The surface that the binder came to cover, on an acyl dehydratase from Burkholderiaceae, was made up of helices, a stretch of β-strand and the adjoining loops. The binder was a minibinder of 63 residues, and each step made one or more swaps in the best design so far, called the baseline. Every structure and binding outcome described here was computed, not measured.

The target sequence, possibly one domain of the protein, was: MLSGVDGVRACIGFHLGHSDWLEVDRTMLVGFESLTDERPWAEIGTPIEPSIPNALLLALMIPMLQEIYVLEDAPDVRLHGIEKLSFLSSAPFNSGLRVAATVKAVQPMGEHWQLILSCEMECDVTFEPVLEADVTYRFRSAVAKATPMLSLCRSG

The starting binder was: SREERIREAREEIERRARENFPGFVESVEPVEVTINGRPVYLIFVFFKDPPPPPFQVVEVVRN

Modelled complex:
């Protein structure tokens, strides 16, 4: 529930909440492996409880963040980069994962703005963090893009 | 050049994604990720809504 540059800046330091729990199944692993050159750790679906690959944890975090927040008035928002990425522990296969995010910073970058989220992923088996990262989104205010000459006065 | 290598990697990953998940690919974008203070580019595949997997694909492009 973030709206425009001013709304997002007012939320610096704000904990946005958690995604729902997401269980990693075999279909996800097979699909992921069909697109990447990284070897899957567990040879997919062995009876021994293998760990979820770190690259898959990262790939899941990005869509899971969309469950936590909506950036209103920024229709061309896109993922800019990921910094301070750390894989803190393993997540067993068939465990549930969820992501939490906090607004860390909002800053200008040329013609765009950056929203930086401090993100943590946890696993429902250990309840320990498995991944931490700063995720940066780039966006332009829809108000500034749409009608600069029709900007609303701040007296309102 | 580095930009050419990133573009070539993006094109290859897009080709694979569209072959393996026809009709489900929304976009394929290079994203800068910093690991241990060193920047690398990952190639993300963004999928349309189900039934494709909910994950985004990553591929490392070396600097």
């Amino acid at each position: 529930m973030l709206s425009g540059v001013d709304g997002v800046r007012a939320c610096i330091g704000f904990h946005l909440g958690h995604s729902d729990w997401l269980e990693v199944d075999r279909t996800m692993l097979v699909g992921f492996e069909s697109l990447t050159d990284e070897r899957p750790w567990a040879e997919i679906g062995t009876p021994i409880e293998p760990s979820i690959p770190n690259a898959l944890l990262l790939a899941l975090m990005i869509p899971m963040l969309q469950e936590i927040y909506v950036l209103e008035d920024a229709p061309d928002v896109r993922l800019h980069g990921i910094e301070k990425l750390s894989f803190l522990s393993s997540a067993p296969f068939n465990s549930g994962l969820r992501v939490a995010a906090t607004v860390k910073a909002v800053q200008p970058m040329g013609e765009h703005w950056q929203l930086i989220l401090s993100c943590e992923m946890e696993c429902d088996v250990t309840f320990e963090p498995v991944l931490e990262a700063d995720v940066t989104y780039r966006f332009r205010s829809a108000v500034a893009k749409a009608t600069p000459m029709l900007s609303l006065c701040r007296s309102g | 050049s580095r930009e050419e290598r990133i573009r070539e990697a993006r094109e290859e990953i897009e080709r694979r994604a569209r072959e393996n998940f026809p009709g489900f690919v929304e976009s394929v974008e290079p994203v800068e990720v910093t690991i241990n203070g060193r920047p690398v580019y990952l190639i993300f595949v963004f999928f349309k809504d189900p039934p494709p997997p909910p994950f985004q694909v990553v591929e490392v492009v070396r600097n």

Carrying R16Y in its first helix, the binder was predicted to be impaired in binding relative to the starting design. The swap traded a flexible, charged side chain for an aromatic one. Neither design could be placed reliably on the target, so no contact explained the loss.

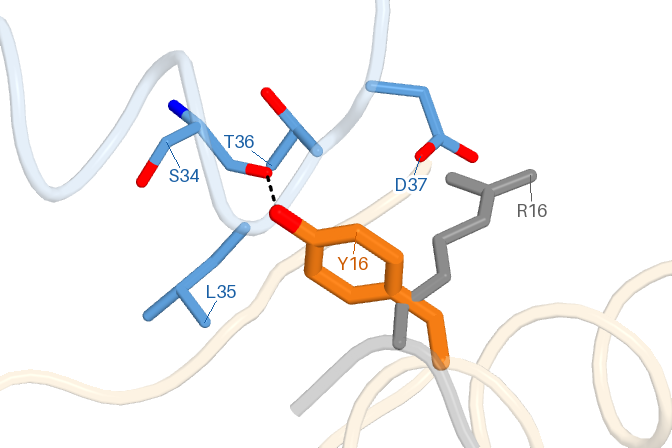
R16Y is shown with the old side chain in gray, the new one in orange and target S34, L35, T36 and D37 in blue. Each close-up shows one of several predicted models, with close polar atoms joined by dashes; only those that persist from model to model count as bonds in the text.

The binder with V58N, in its third strand, was predicted to underperform the baseline. Asparagine generally suits a β-strand less well than valine, which may have mattered, but the binding mode remained uncertain.

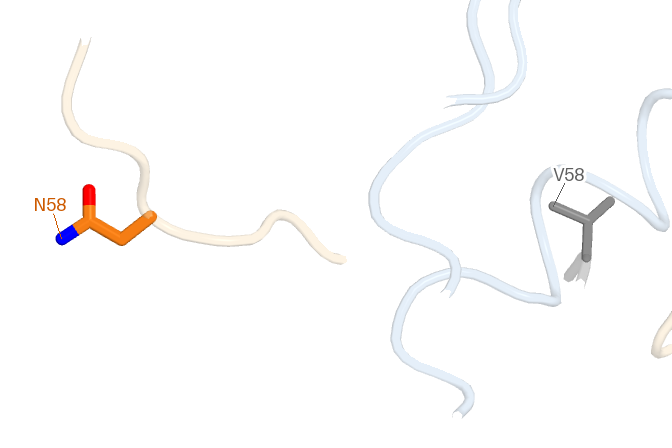
V58N is shown with the old binder laid onto the new pose and no target residue close enough to draw.

Bearing V31N/F44Y/F55V, the binder was modelled to bind less strongly. The swaps added polarity to its first two strands and removed an aromatic ring from a loop. Their effects could not be separated, and there were no dependable contacts to compare.

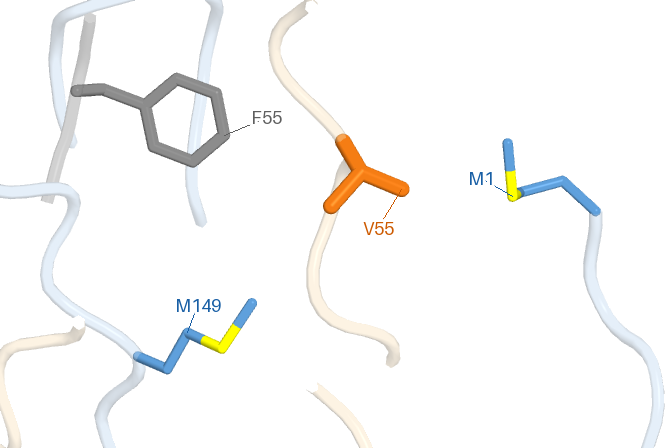
F55V is shown with target M1 and M149, the old binder overlaid on the new pose.

There was reason to expect that Q56S made binding neither stronger nor weaker. One polar loop residue replaced another, the binder still had no settled position, and the swap was dropped.

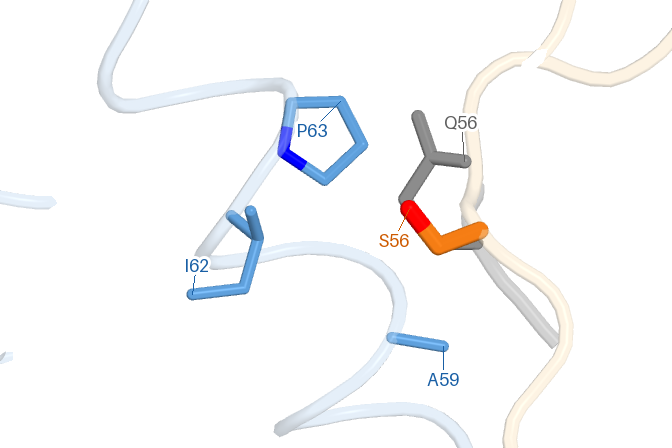
Q56S is shown with target A59, I62 and P63.

With T34F in its first strand, the binder was essentially unchanged in predicted binding. A large ring in place of a small polar side chain brought no well-defined interface, and threonine stayed.

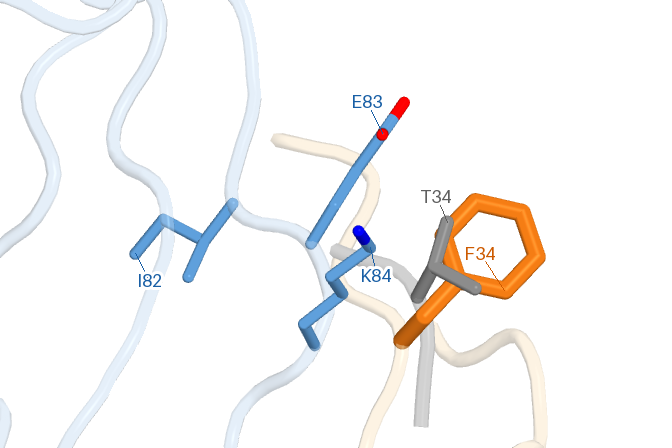
T34F is shown with target I82, E83 and K84.

The F55H variant fell short of the baseline in computed binding. Histidine kept a ring in the loop, though a smaller and more polar one. Lost hydrophobic surface was a possible cause, but the complex was too uncertain to show it.

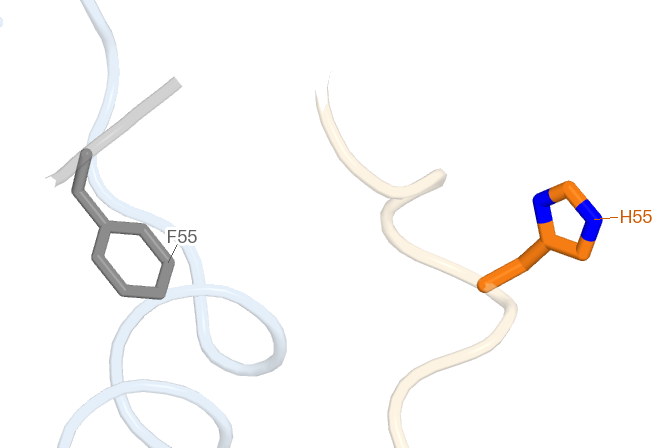
F55H is shown with the old binder overlaid on the new pose and no target residue within drawing range.

Bearing V33I, the binder was expected to bind with about the same strength. The swap added a single carbon to a branched side chain in the first strand, left the placement unresolved and was not kept.

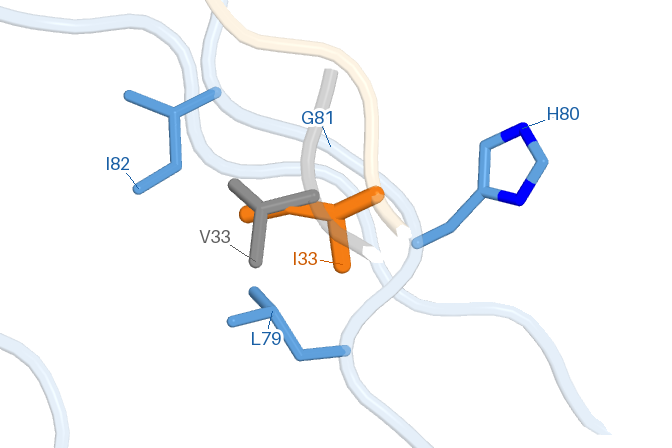
V33I is shown with target L79, H80, G81 and I82, the old binder overlaid on the new pose.

For R16V/A17L/I35L, the calculations pointed to weaker binding. The first helix became more hydrophobic and a side chain in the first strand changed its branching, but no trustworthy interface emerged to explain the result. The starting design remained the baseline.

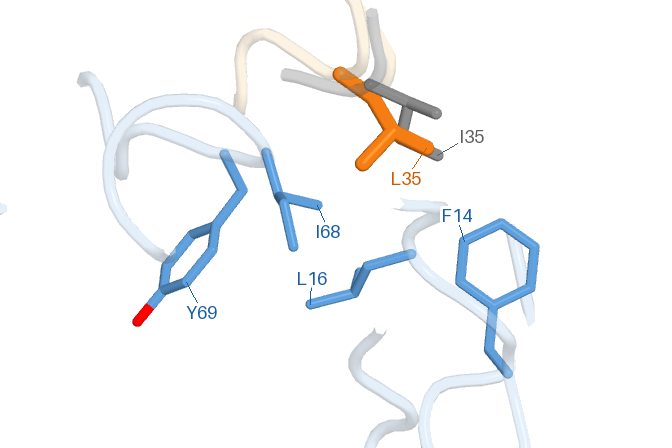
I35L is shown with target F14, L16, I68 and Y69, the old binder overlaid on the new pose.

Carrying Q56L, the binder was improved in predicted binding, and for the first time it took up a credible position. Its L56 rested against target A59, I62 and P63 and formed a backbone-to-backbone hydrogen bond with A59. Glutamine and serine offered the same backbone groups, so the gain probably came from leucine's nonpolar side chain fitting this hydrophobic stretch of helix. Q56L entered the baseline.

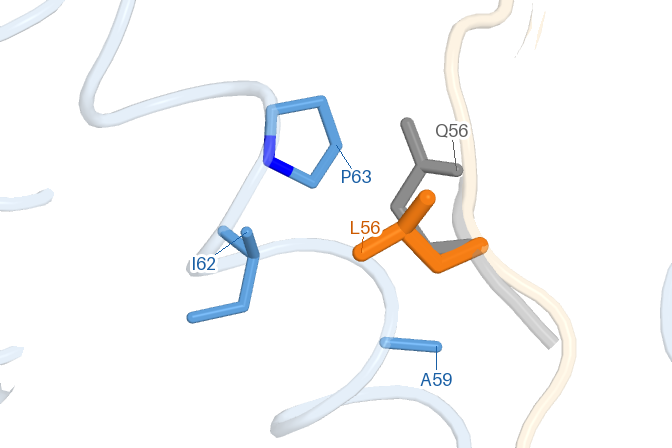
Q56L is shown with target A59, I62 and P63.

With V57I in its third strand, the binder roughly matched the new baseline in modelled binding. Valine had lain against target L35 and T36, whereas isoleucine found no lasting partner. Binder F44 meanwhile gained contact with target L58, perhaps offsetting the loss. The baseline kept valine.

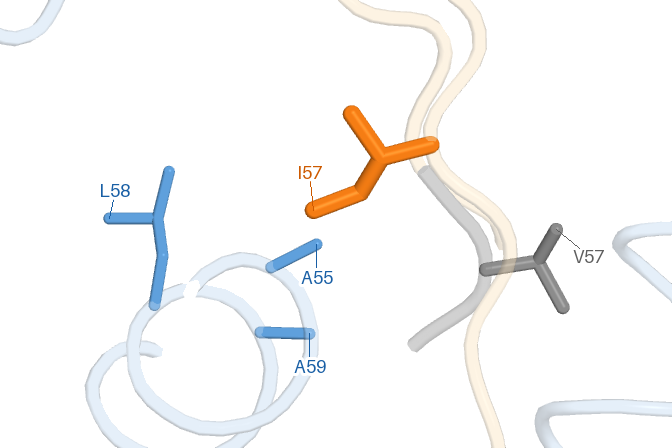
V57I is shown with target A55, L58 and A59, the old binder overlaid on the new pose.

Bearing N20R/P53F/V57I, the binder was predicted to bind far more strongly. In the first helix, N20 had leaned on target L35, while R20 only grazed S34 and L35. In the loop, P53 had met target M28, but F53 lay against L35, and binder P54 and F55 took up contact with M28. I57 touched target L35 without valine's contact with T36.

Elsewhere, binder F44 exchanged target I62 for L58, binder R16 lost a hydrogen bond to the target L35 backbone, and binder L56 no longer nestled against target A59. A better seating of the loop over target M28 and L35 was a plausible explanation. V57I alone had been neutral, and the other two swaps were not tested separately, so none could take sole credit. All three were carried forward.

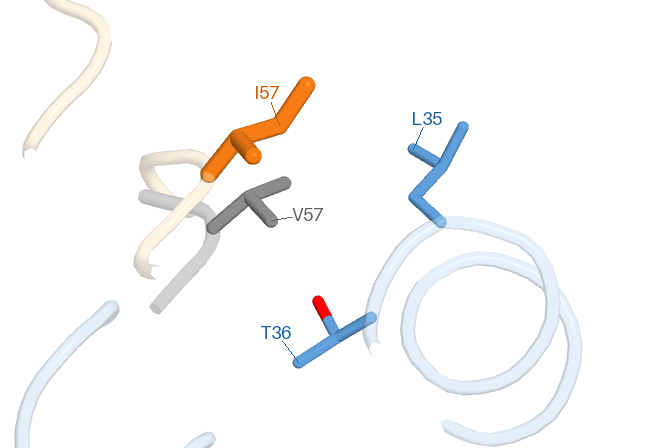
V57I, one of the three swaps, is shown with target L35 and T36.

There was reason to expect that F55M made binding much weaker. Binder F55 had sat among target M28, F32, L35, L56, A59 and L60. Methionine kept these partners except L35, and binder F44 lost target L58. Hydrophobicity alone seemed insufficient here, since a flexible chain probably filled the pocket less well than a broad, rigid ring.

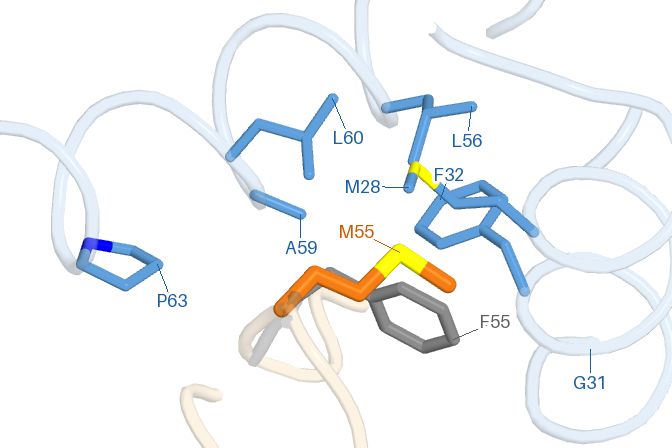
F55M is shown with target M28, G31, F32, L56, A59, L60 and P63.

Carrying F55I, the binder was severely impaired in predicted binding. Isoleucine reached neither target L35 nor A59, both of which phenylalanine had touched, although binder F44 gained target I62. The shorter, branched side chain apparently could not span the pocket, and F55 was retained.

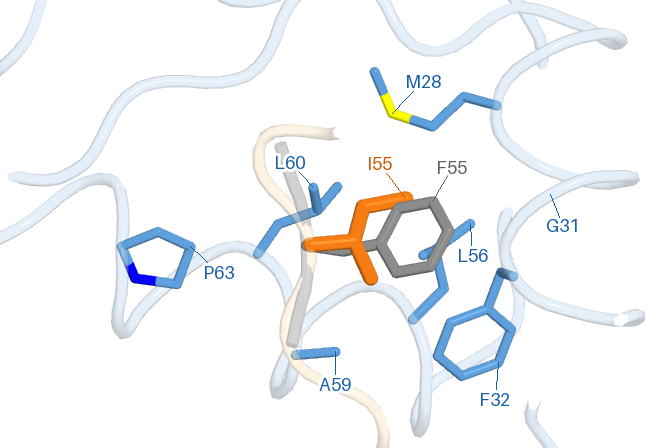
F55I is shown with target M28, G31, F32, L56, A59, L60 and P63.

The N36D variant was about level with the baseline in computed binding. Before and after the swap, this loop residue only brushed target L85 and S86, so the new negative charge probably stayed exposed to solvent at the rim. The swap was not adopted.

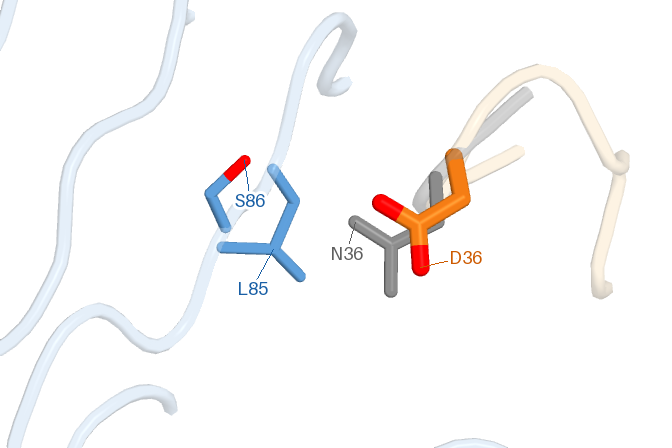
N36D is shown with target L85 and S86.

Bearing F55R/L56S/V60L, the binder was modelled to bind far less strongly. R55 left the hydrophobic pocket, lying instead against target L22 and P63 and forming a salt bridge with E67. S56 hydrogen-bonded to the target A59 backbone and still touched P63, but lost I62. Binder L60 kept valine's target partners, P40, W41 and I44.

Binder F53 and P54 also let go of target L35 and M28, respectively, while binder R16 regained target L35 and binder F44 regained target I62. Given the other swaps at position 55, the vacated pocket was a likely contributor, although this step did not isolate it. The baseline stood.

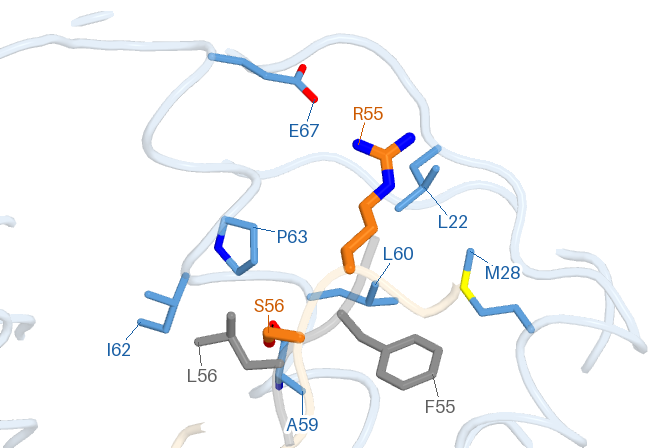
F55R and L56S are shown with target L22, M28, A59, L60, I62, P63 and E67.

For A17F, the prediction was stronger binding. Alanine in the first helix had made no persistent contact, whereas phenylalanine reached target L35, and binder I57 gained target T36. The ring probably helped to bury a leucine already bordered by other binder side chains. The swap was kept.

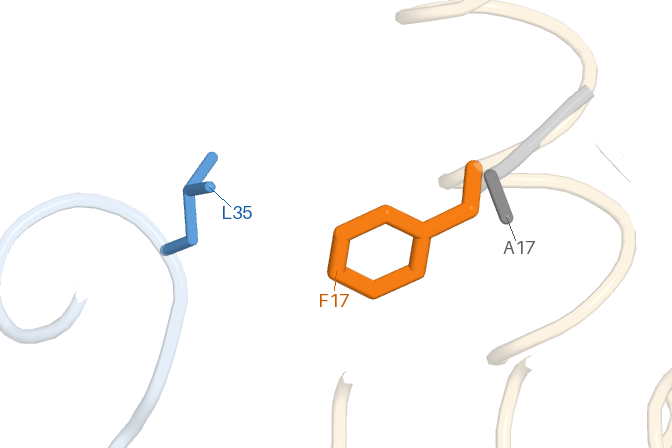
A17F is shown with target L35.

The best design overall carried A17F/N20R/P53F/Q56L/V57I. It had a confidently modelled interface and was predicted to bind far better than the start.

Its sequence was: SREERIREAREEIERRFRERFPGFVESVEPVEVTINGRPVYLIFVFFKDPPPFPFLIVEVVRN

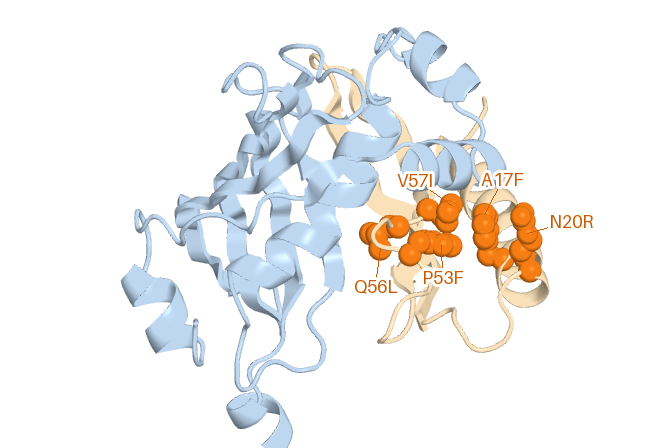
The final complex is shown with the target in pale blue, the binder in pale orange and the side chains that differ from the start as orange spheres.

The predictions favored, above all, well-fitted hydrophobic side chains against the target's helices. Binder position 55 called for phenylalanine, in the pocket lined by target M28, F32, L35, L56, A59 and L60. Position 56 did better with leucine than with glutamine or serine, covering target I62 and P63 beside a backbone hydrogen bond to A59. Target L35 was best surrounded: binder F17 helped as a single swap, joining R20, F21, F53, F55 and I57.

The rest of the modelled interface was less thoroughly tested. Binder E32 and T34 paired through their backbones with the target strand at I82 and L85, and binder E29 formed a salt bridge with target R78. Nonpolar residues on the binder's strands, among them I35, L42, F44, F46, V58 and V60, covered target W41, I44, L58, L79 and L85. The predictions argued against giving up the ring at position 55, even for another hydrophobic side chain, and showed no benefit from a negative charge at rim position 36. They favored added hydrophobic bulk where it met a matching nonpolar patch on the target.